# Mutations in a minibinder against a SnoaL-like domain protein

The target was a SnoaL-like domain protein from Comamonadaceae.

Target sequence: MSTPIATPPRIRTFADADFVSAYGDAWSDTDTLLQFYAPDGEYVDKASGVVIRGADAMKRFMRVYFGFSPNCTVTFTNVIKGENGFAAEWVWEGKYDGEKALRFHDRISPQDGSSFSVDGVTFATVNKEGKILKHIDYWDSALWIADWKKA

Starting binder sequence: MSIEEVSRNVIRGLRELLAEALEEVREAGYASPEAKRLIRRLRKALRILEASPGDPKAIFRAFFALDGVPVD

Predicted structure:
């Protein structure tokens, strides 16, 4: 018997040097993502006007998010950290192979597993415990939607 | 594809989904709680999108309303 009982991974806070990289990776797993947020934290997407507060709303949002592309990734680049938050460019990329793409058939996105890559900017603030208090995304969603093609 | 073309395609698709959901209820003779929720969400999504058919925000808001994500 050589398998130890695993300890939970340490959740990064803003004080950690690798916070922004770890936070970007967390966008690939809803439960991990939620642990980066303050209890009163907000996610805001300026392109859609959506404001998400609380774990239940975030879980529903992330279900939609992965419904288009279950293996999509967010990579933060050109990070500028201040004392109480950060701003960063990012690239969001993946394949259109999710259940939402299949559910709507060829009406709102490609069905063939083709790739997407879009970029944007995040402006984020943290609380005293180093948890996300507000994350605001700015991006041109029309460029993403324009890539939705119908055969 | 233009945003206006995407909007028209999404409207058409949502109308087809709503018609399918209503037919399933008609054939079954009753509407389950899940069917009622789906029909309500489809109608809300159509209202949002039909009010602003060339607006990318309306496309997202309709899509999120369909899945119960808060849009206000």
């Amino acid at each position: 018997m050589s398998t130890p009982i695993a300890t939970p991974p340490r959740i990064r806070t803003f004080a950690d040097a690798d916070f922004v990289s770890a936070y970007g990776d967390a966008w690939s797993d809803t439960d991990t993502l939620l642990q980066f947020y303050a209890p009163d934290g907000e996610y805001v997407d300026k392109a859609s006007g959506v404001v998400i507060r609380g774990a239940d709303a975030m879980k529903r949002f992330m279900r939609v998010y992965f419904g288009f592309s279950p293996n999509c990734t967010v990579t933060f680049t050109n990070v500028i950290k201040g004392e109480n938050g950060f701003a960063a460019e990012w690239v969001w990329e993946g394949k259109y192979d999710g259940e939402k793409a299949l559910r709507f058939h060829d009406r709102i996105s490609p069905q063939d597993g083709s790739s997407f890559s879009v970029d944007g900017v995040t402006f984020a603030t943290v609380n005293k415990e180093g948890k996300i208090l507000k994350h605001i995304d700015y991006w041109d969603s029309a460029l993403w939607i324009a890539d939705w093609k119908k055969a | 594809m233009s945003i206006e073309e995407v909007s028209r395609n999404v409207i058409r698709g949502l109308r087809e989904l709503l018609a399918e959901a209503l037919e399933e209820v008609r054939e079954a003779g009753y509407a389950s709680p899940e069917a009622k929720r789906l029909i309500r969400r489809l109608r809300k999504a159509l209202r949002i999108l039909e009010a602003s058919p060339g607006d990318p925000k309306a496309i997202f808001r309709a899509f999120f309303a369909l899945d119960g994500v808060p849009v206000d």

Nothing was measured in the lab; every structure and every effect was a computed prediction.

1. The first mutant had aspartate in place of Glu16, a residue in the binder's first helix that formed a salt bridge with the target's Arg107. The resulting binder was predicted to be about as tight as the parent sequence, which was kept. Asp16, one methylene shorter, only grazed Arg107, so that salt bridge probably contributed little.

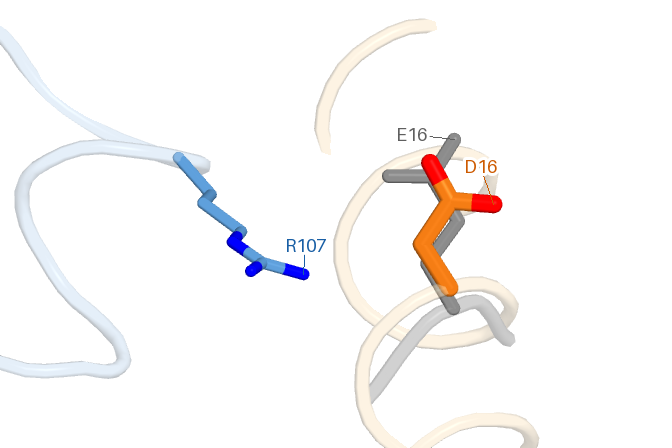
Aspartate in place of binder Glu16 beside target Arg107, with the old side chain gray, the new one orange and the target blue. Here and below, any dashes link polar atoms that lie close in one sampled model; some don't hold up in repeat predictions, and the text doesn't count them.

2. Leucine in place of Val6 was paired with methionine in place of Phe64. Val6, in the first helix, lay against the target's Ile145 and Trp148, and Phe64, in the third, against the target's Val50, Phe61 and Val64. The mutant was predicted to bind worse than the parent sequence and was dropped. It could not be placed reliably on the target. Both side chains remained hydrophobic, which suggested a problem of shape at one site or both.

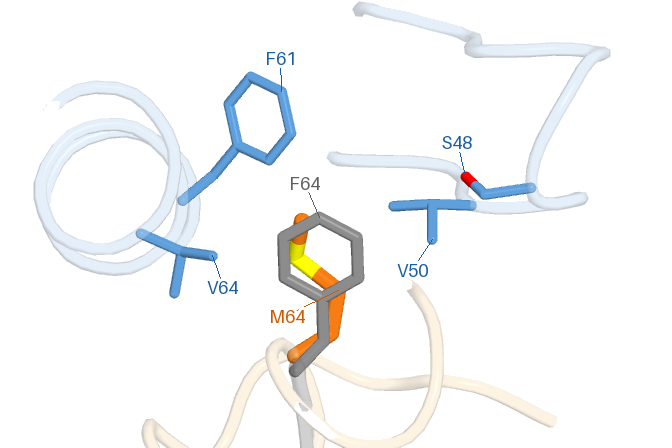
Methionine in place of binder Phe64, with target Ser48, Val50, Phe61 and Val64.

3. Next came valine in place of Leu17 and alanine in place of Pro56. Leu17, in the first helix, rested on target Phe104, while Pro56, in the third, just brushed target Ser141 and Ile145. The predicted effect was a wash, and the parent sequence stayed. Val17 met the target's Phe104 and Arg107, and Ala56 settled against its Ala142, so smaller nonpolar side chains seemed adequate at both positions.

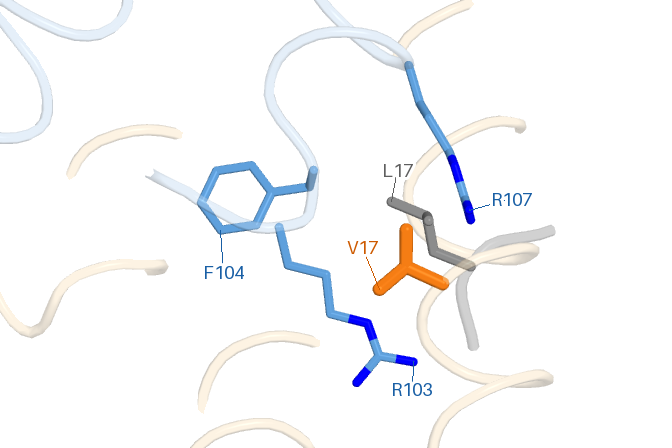
Valine in place of binder Leu17, with target Arg103, Phe104 and Arg107.

4. Arginine in place of Phe64 changed only the binder residue that covered the target's Val50, Phe61 and Val64. Modelled recognition of the target was poorer than with the parent sequence, and the mutation was set aside. No dependable arrangement of the complex emerged, but a likely cost was bringing a charged group, which prefers water, onto a hydrophobic patch.

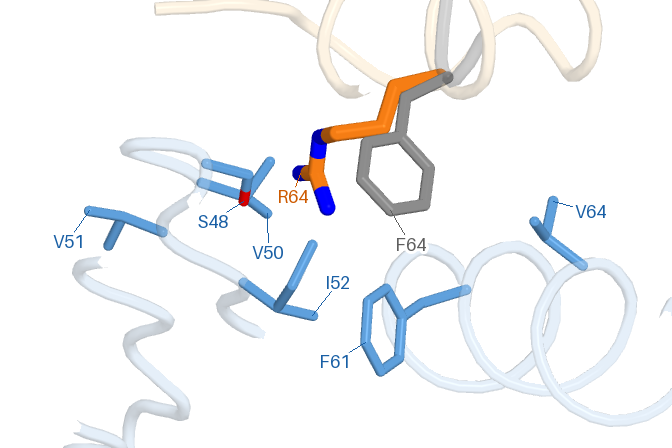
Arginine in place of binder Phe64, with target Ser48, Val50, Val51, Ile52, Phe61 and Val64.

5. Lysine in place of Phe64, over that same patch, was combined with glutamate in place of Asp67. A turn further along the binder's third helix, Asp67 touched target Val64 and made salt bridges with target Lys100 and Arg103. Carrying both mutations, the binder was expected to attach less firmly, and neither was kept. Its contacts were uncertain. By analogy with arginine, the lysine was the likelier culprit, although the glutamate could not be cleared.

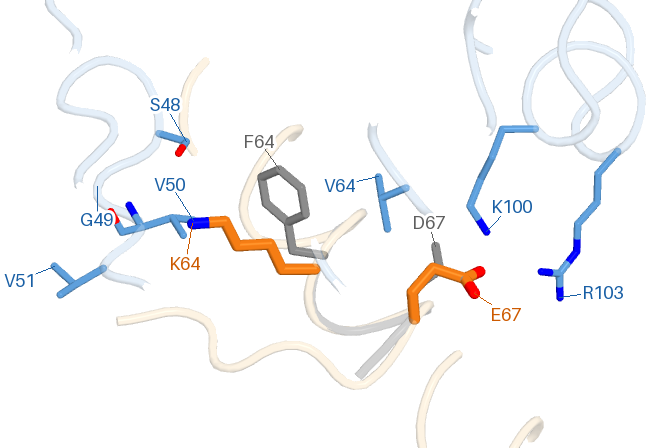
Lysine and glutamate in place of binder Phe64 and Asp67, with target Ser48, Val50, Val64, Lys100 and Arg103.

6. Leucine in place of Val6 returned, now with methionine in place of Leu14, also in the first helix. Val6 leaned on target Ile145 and Trp148, whereas Leu14 had no consistent contact with the target. Interaction was predicted to be disfavoured, leaving the parent sequence unchanged, and the binder's position was poorly defined. Leu6 had now appeared in two weaker mutants, hinting that it fitted badly, but it was never tested alone.

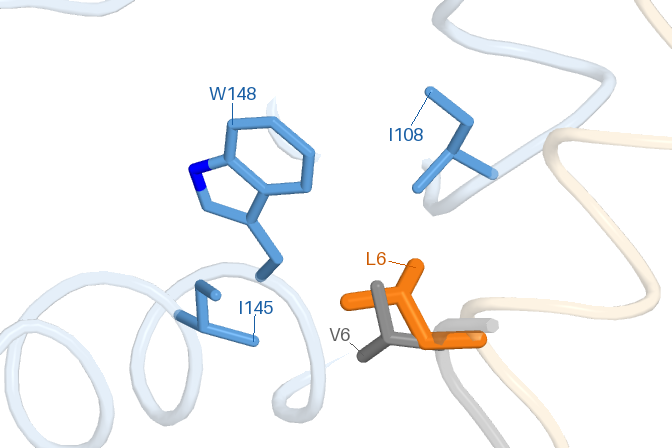
Leucine in place of binder Val6, with target Ile108, Ile145 and Trp148.

7. This mutant had aspartate in place of Leu14 and isoleucine in place of Leu17. Of the two leucines, only Leu17 steadily touched the target, at Phe104. The result was a looser predicted binder than the parent sequence, and it was discarded. There were no trustworthy contacts to inspect. A charge at position 14 might have disturbed the binder's own packing, and both new residues generally suit a helix less well than leucine.

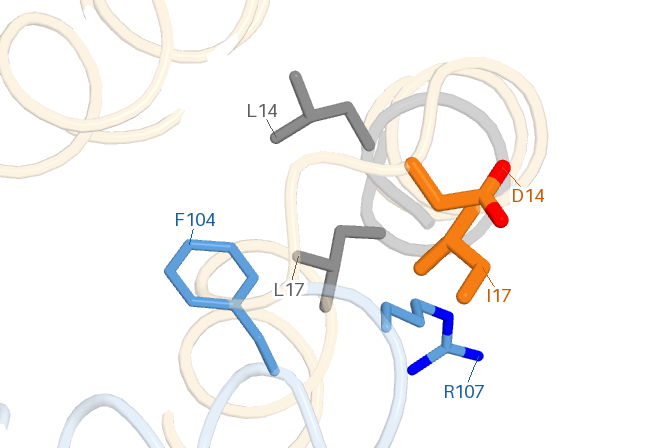
Aspartate and isoleucine in place of binder Leu14 and Leu17, with target Phe104 and Arg107.

8. Isoleucine in place of Phe63 came with aspartate in place of Pro70. Phe63, in the third helix, contacted target Phe68 and Ile108, and Pro70, in the binder's C-terminal tail, sat on target Ala57. The mutant was computed to bind about as well as the parent sequence and was not taken forward. Ile63 retained both partners, while Asp70 had no lasting contact. Apparently position 63 did not need an aromatic ring, and the proline's contact was dispensable.

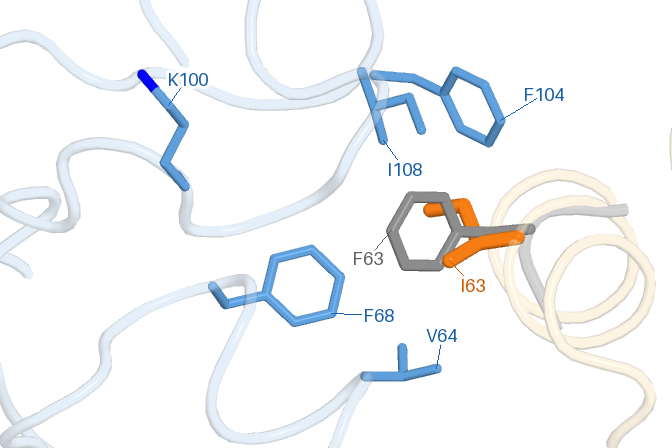
Isoleucine in place of binder Phe63, with target Val64, Phe68, Lys100, Phe104 and Ile108.

9. Glutamine went in place of Ile59, a third-helix residue that pressed against the target's Ile145. The prediction was an impairment, so isoleucine stayed. The mutant found no well-defined position on the target. Since this was a single mutation, the loss belonged to position 59, plausibly because a polar amide made a poor partner for the hydrocarbon side chain of Ile145.

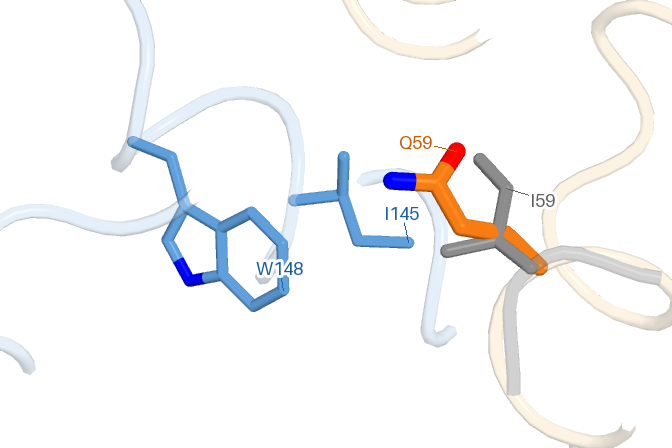
Glutamine in place of binder Ile59, with target Ile145 and Trp148.

10. Glutamate in place of Pro70 revisited the tail residue that lay on target Ala57. Predicted recognition was about equal to that of the parent sequence, which was retained. Glu70 made only a glancing contact with target Val51. Together with the earlier aspartate, this suggested a tolerant position where a charge could remain in solvent.

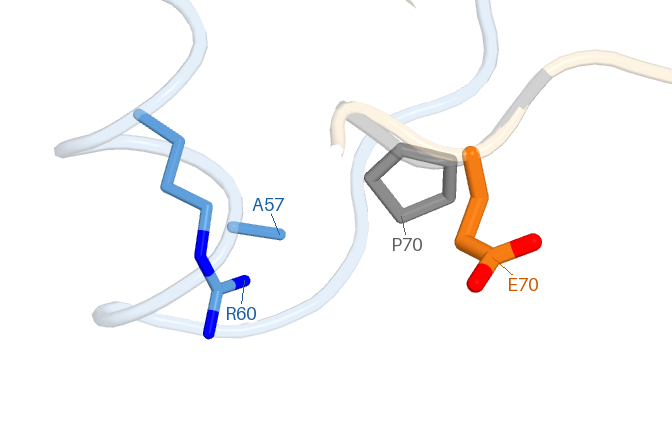
Glutamate in place of binder Pro70, with target Ala57 and Arg60.

11. Two neighbours in the third helix changed together, with asparagine in place of Phe60 and isoleucine in place of Arg61. Phe60 nestled among the target's Ser48, Trp139, Ser141, Trp144 and Ile145, while Arg61 scarcely reached Ser48. With this pair, the binder was expected to attach less firmly, and the parent sequence stood. The complex was too uncertain to read. A small amide probably filled the tryptophan-lined site poorly, though Ile61 may have shared the blame.

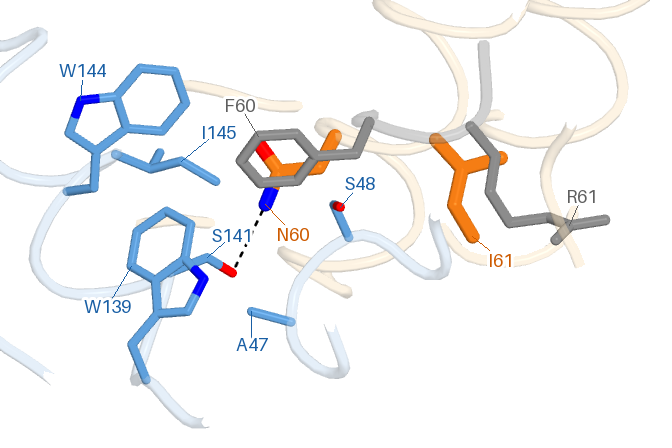
Asparagine and isoleucine in place of binder Phe60 and Arg61, with target Ser48, Trp139, Ser141, Trp144 and Ile145.

12. Isoleucine in place of Asn9 was tried with proline in place of Asp67. Asn9, in the first helix, lightly touched target Arg107 and Lys150; Asp67 met target Val64 and paired with target Lys100 and Arg103. The modelled interaction was disfavoured, and the mutant was dropped. It gave no reliable contacts. Proline lacks the amide hydrogen that a helix uses, so it may have distorted the end of the third helix, but its effect was not separated from that of Ile9.

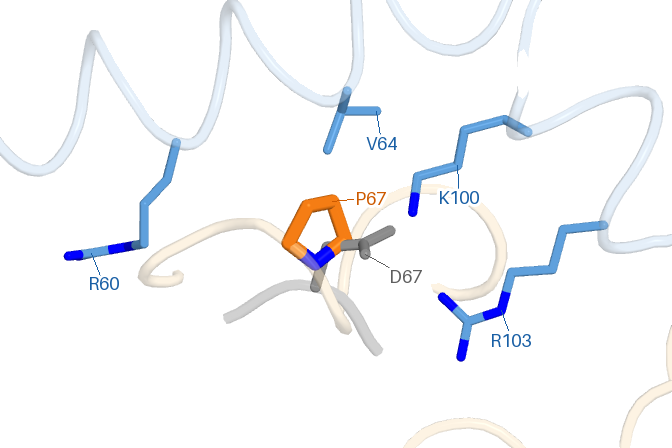
Proline in place of binder Asp67, with target Arg60, Val64, Lys100 and Arg103.

13. Histidine in place of Phe60 and asparagine in place of Asp67 altered both the ring beside target Trp139 and Trp144 and the charge facing target Lys100 and Arg103. The resulting binder was predicted to be about as tight as the parent sequence, and did not replace it. His60 stayed against both tryptophans and hydrogen-bonded to target Ser141. Asn67 still touched target Val64 and traded the salt bridges for a hydrogen bond to Lys100. Some contacts elsewhere lapsed, including binder Val6 with target Trp148, while binder Arg61 and Val69 gained others. Gains may have offset losses, and the salt bridges did not appear essential.

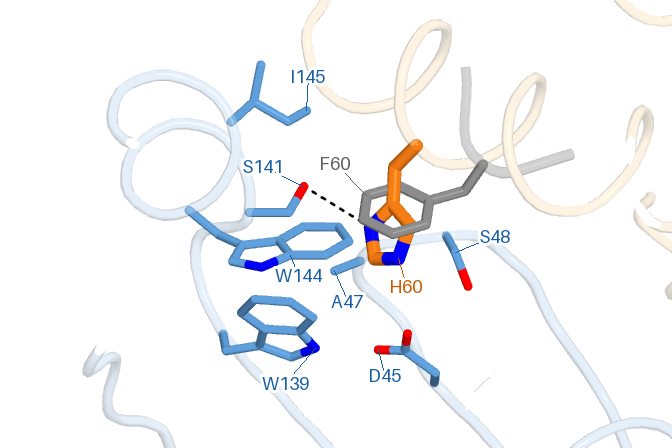
Histidine in place of binder Phe60, with target Ala47, Ser48, Trp139, Ser141, Trp144 and Ile145.

14. At the binder's N-terminus, glutamine went in place of Met1, which lay along target Lys149 and Lys150 and shared a backbone hydrogen bond with target Ala146. The mutant was predicted to bind better and became the parent sequence. Gln1 stayed against Lys150 and hydrogen-bonded to the backbone of target Trp148, and further away binder Asp67 picked up target Leu102. An amide probably suited this lysine-rich loop better than methionine did, since it could engage exposed backbone groups.

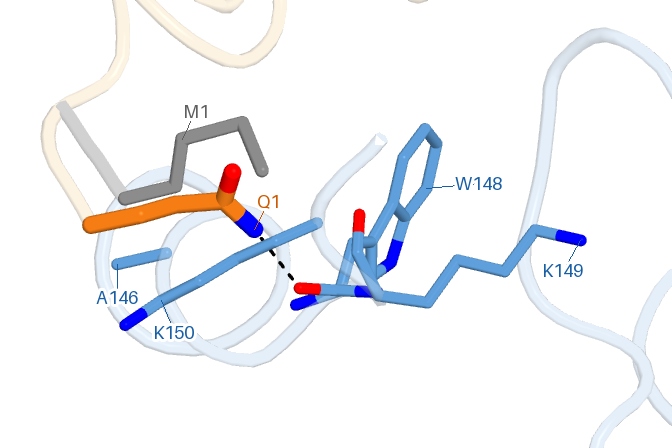
Glutamine in place of binder Met1, with target Ala146, Trp148, Lys149 and Lys150.

15. Glutamate in place of Leu14 and tyrosine in place of Lys57 were added on the Gln1 background. Here Leu14 touched target Ile108, and Lys57, early in the third helix, lay against target Ser48. The predicted impairment was large, and both mutations were rejected. No credible placement remained. As with aspartate earlier, an acid at position 14 may have upset hydrophobic packing, but the bulky tyrosine could also have been responsible.

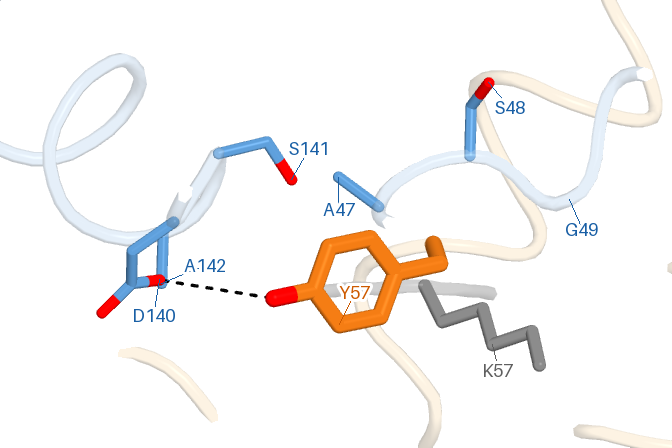
Tyrosine in place of binder Lys57, with target Ala47, Ser48, Gly49, Asp140, Ser141 and Ala142.

16. Aspartate went in place of Gly68, just past the third helix, where the glycine made only slight contact with target Arg60. Predicted recognition was greatly improved, and Asp68 joined Gln1 in the parent sequence. Its backbone hydrogen-bonded to Arg60, the binder's Arg41 no longer sat close to that like charge, and binder Asp67 let go of target Leu102. Glycine had made such a hydrogen bond in the starting design, so the bond alone was an unlikely explanation. More plausibly, aspartate improved the local charge balance and steadied a flexible loop.

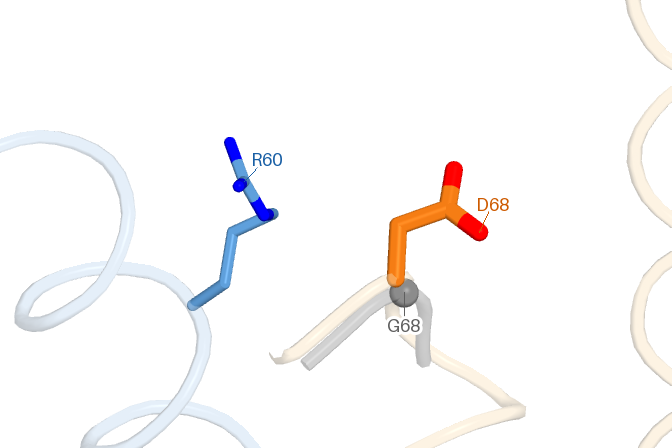
Aspartate in place of binder Gly68, with target Arg60.

17. Isoleucine in place of Phe60 was tested alone, at the site formed by target Ser48, Trp139, Ser141, Trp144 and Ile145. Carrying it, the binder was expected to attach less firmly than the parent sequence, so it was not kept. Ile60 held on to Ser48 and both tryptophans but lost Ser141 and Ile145, and new contacts from binder Ile3, Arg61 and Asp67 evidently did not compensate. A side chain that branches so close to the backbone probably had an awkward shape for this site.

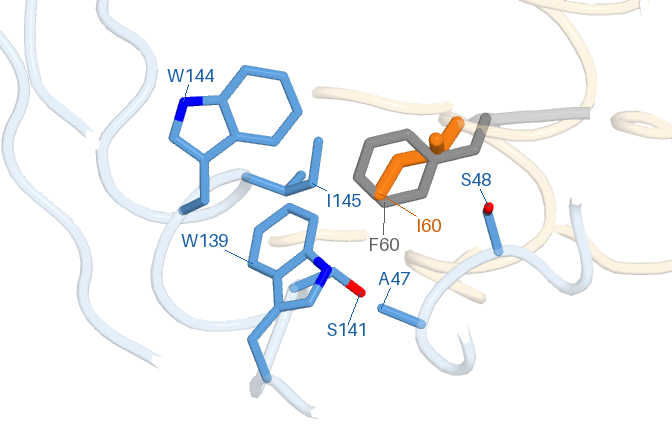
Isoleucine in place of binder Phe60, with target Ala47, Ser48, Trp139, Ser141, Trp144 and Ile145.

18. Leucine went in place of both Phe60 and Phe63. Phe60 occupied the same tryptophan-lined site, and Phe63 by now touched target Phe68, His105, Ile108, Ser109 and Trp148. Interaction was predicted to be favoured, and the double mutant became the parent sequence. Leu60 lost target Ser141 but, unlike isoleucine, kept Ile145 and also reached Trp148, while Leu63 retained just Ile108 and Trp148. Binder Asn9, Asp67 and Val69 gained contacts with target Ala151, Val64 and Val50, respectively. The smaller side chains may have let the helix seat more snugly, though neither leucine could be credited alone.

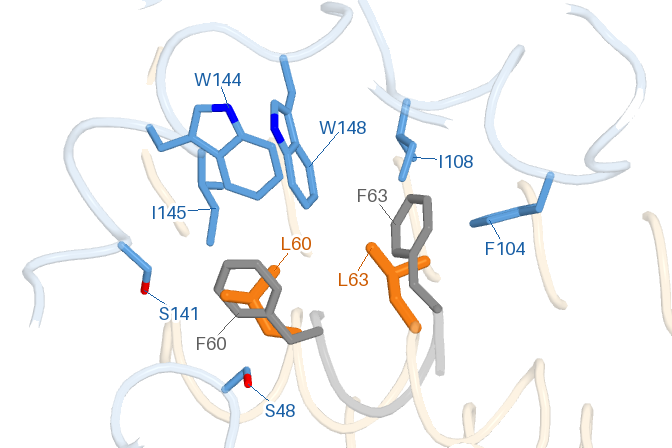
Leucines in place of binder Phe60 and Phe63, with target Ser48, Phe104, Ile108, Ser141, Trp144, Ile145 and Trp148.

19. Histidine went in place of Phe64, whose ring lay against target Ser48, Val50, Phe61 and Val64. The resulting binder was predicted to be far looser than the parent sequence, and phenylalanine stayed. His64 still touched the three hydrophobic residues, but binder Gln1, Asn9 and Leu60 lost their packing against target Lys150, Ala151 and Trp148, respectively. The local contacts hardly explained so large a drop. Burying a polar ring without hydrogen-bond partners was the likely cost, perhaps with a shift of the whole binder.

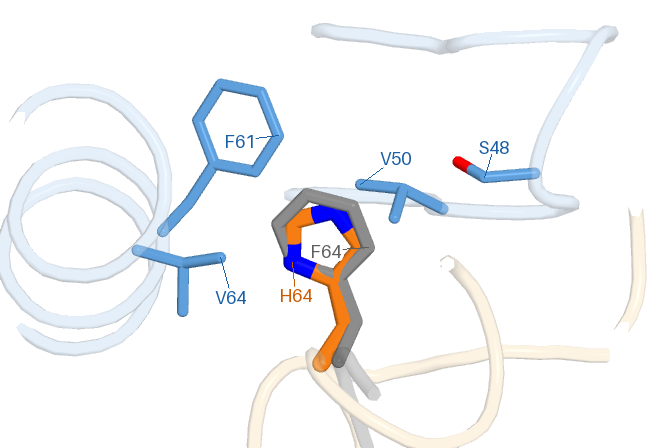
Histidine in place of binder Phe64, with target Ser48, Val50, Phe61 and Val64.

The best design was mutant 18, which carried glutamine in place of Met1, leucines in place of Phe60 and Phe63, and aspartate in place of Gly68. It was predicted to bind far better than the starting design, and its interface was modelled with confidence.

Final binder sequence: QSIEEVSRNVIRGLRELLAEALEEVREAGYASPEAKRLIRRLRKALRILEASPGDPKAILRALFALDDVPVD

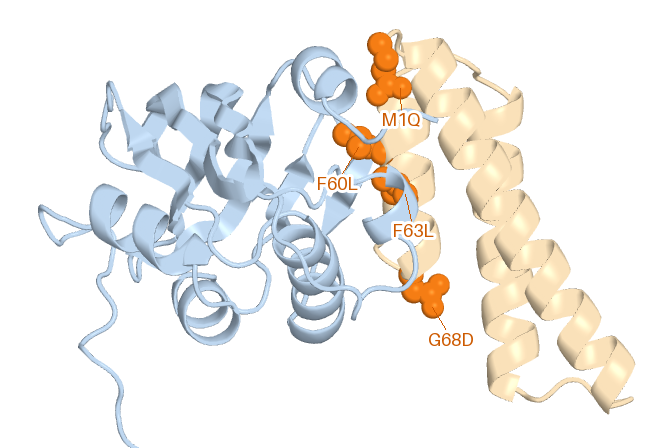
The whole final complex, with the target pale blue, the binder pale orange and the side chains that differ from the start as orange spheres.

Taken together, the predictions favoured a hydrophobic face on the binder's third helix, built from positions 59, 60, 63 and 64. Phenylalanine was preferred at 64, over the target's Val50, Phe61 and Val64, and every mutant that replaced it did worse. Isoleucine was better than glutamine at 59, against target Ile145. Leucines at 60 and 63 did best as a pair, the first among the target's tryptophans and the second on its Ile108 and Trp148. The binder's first helix extended this nonpolar surface through Ile3, Val6, Val10 and Leu17.

At the edges, the predictions favoured polar residues matched to their surroundings: glutamine at binder position 1, by the target's C-terminal loop, and above all aspartate at 68, by target Arg60. Binder positions 16 and 70 tolerated the changes tried, and the salt bridges of Asp67 appeared dispensable. The clearest things to avoid were charged or polar side chains at 64, glutamine at 59 and isoleucine at 60. Leucine at 6, acids at 14, asparagine at 60 and proline at 67 also went with weaker predicted binding, though each was seen only alongside a second mutation.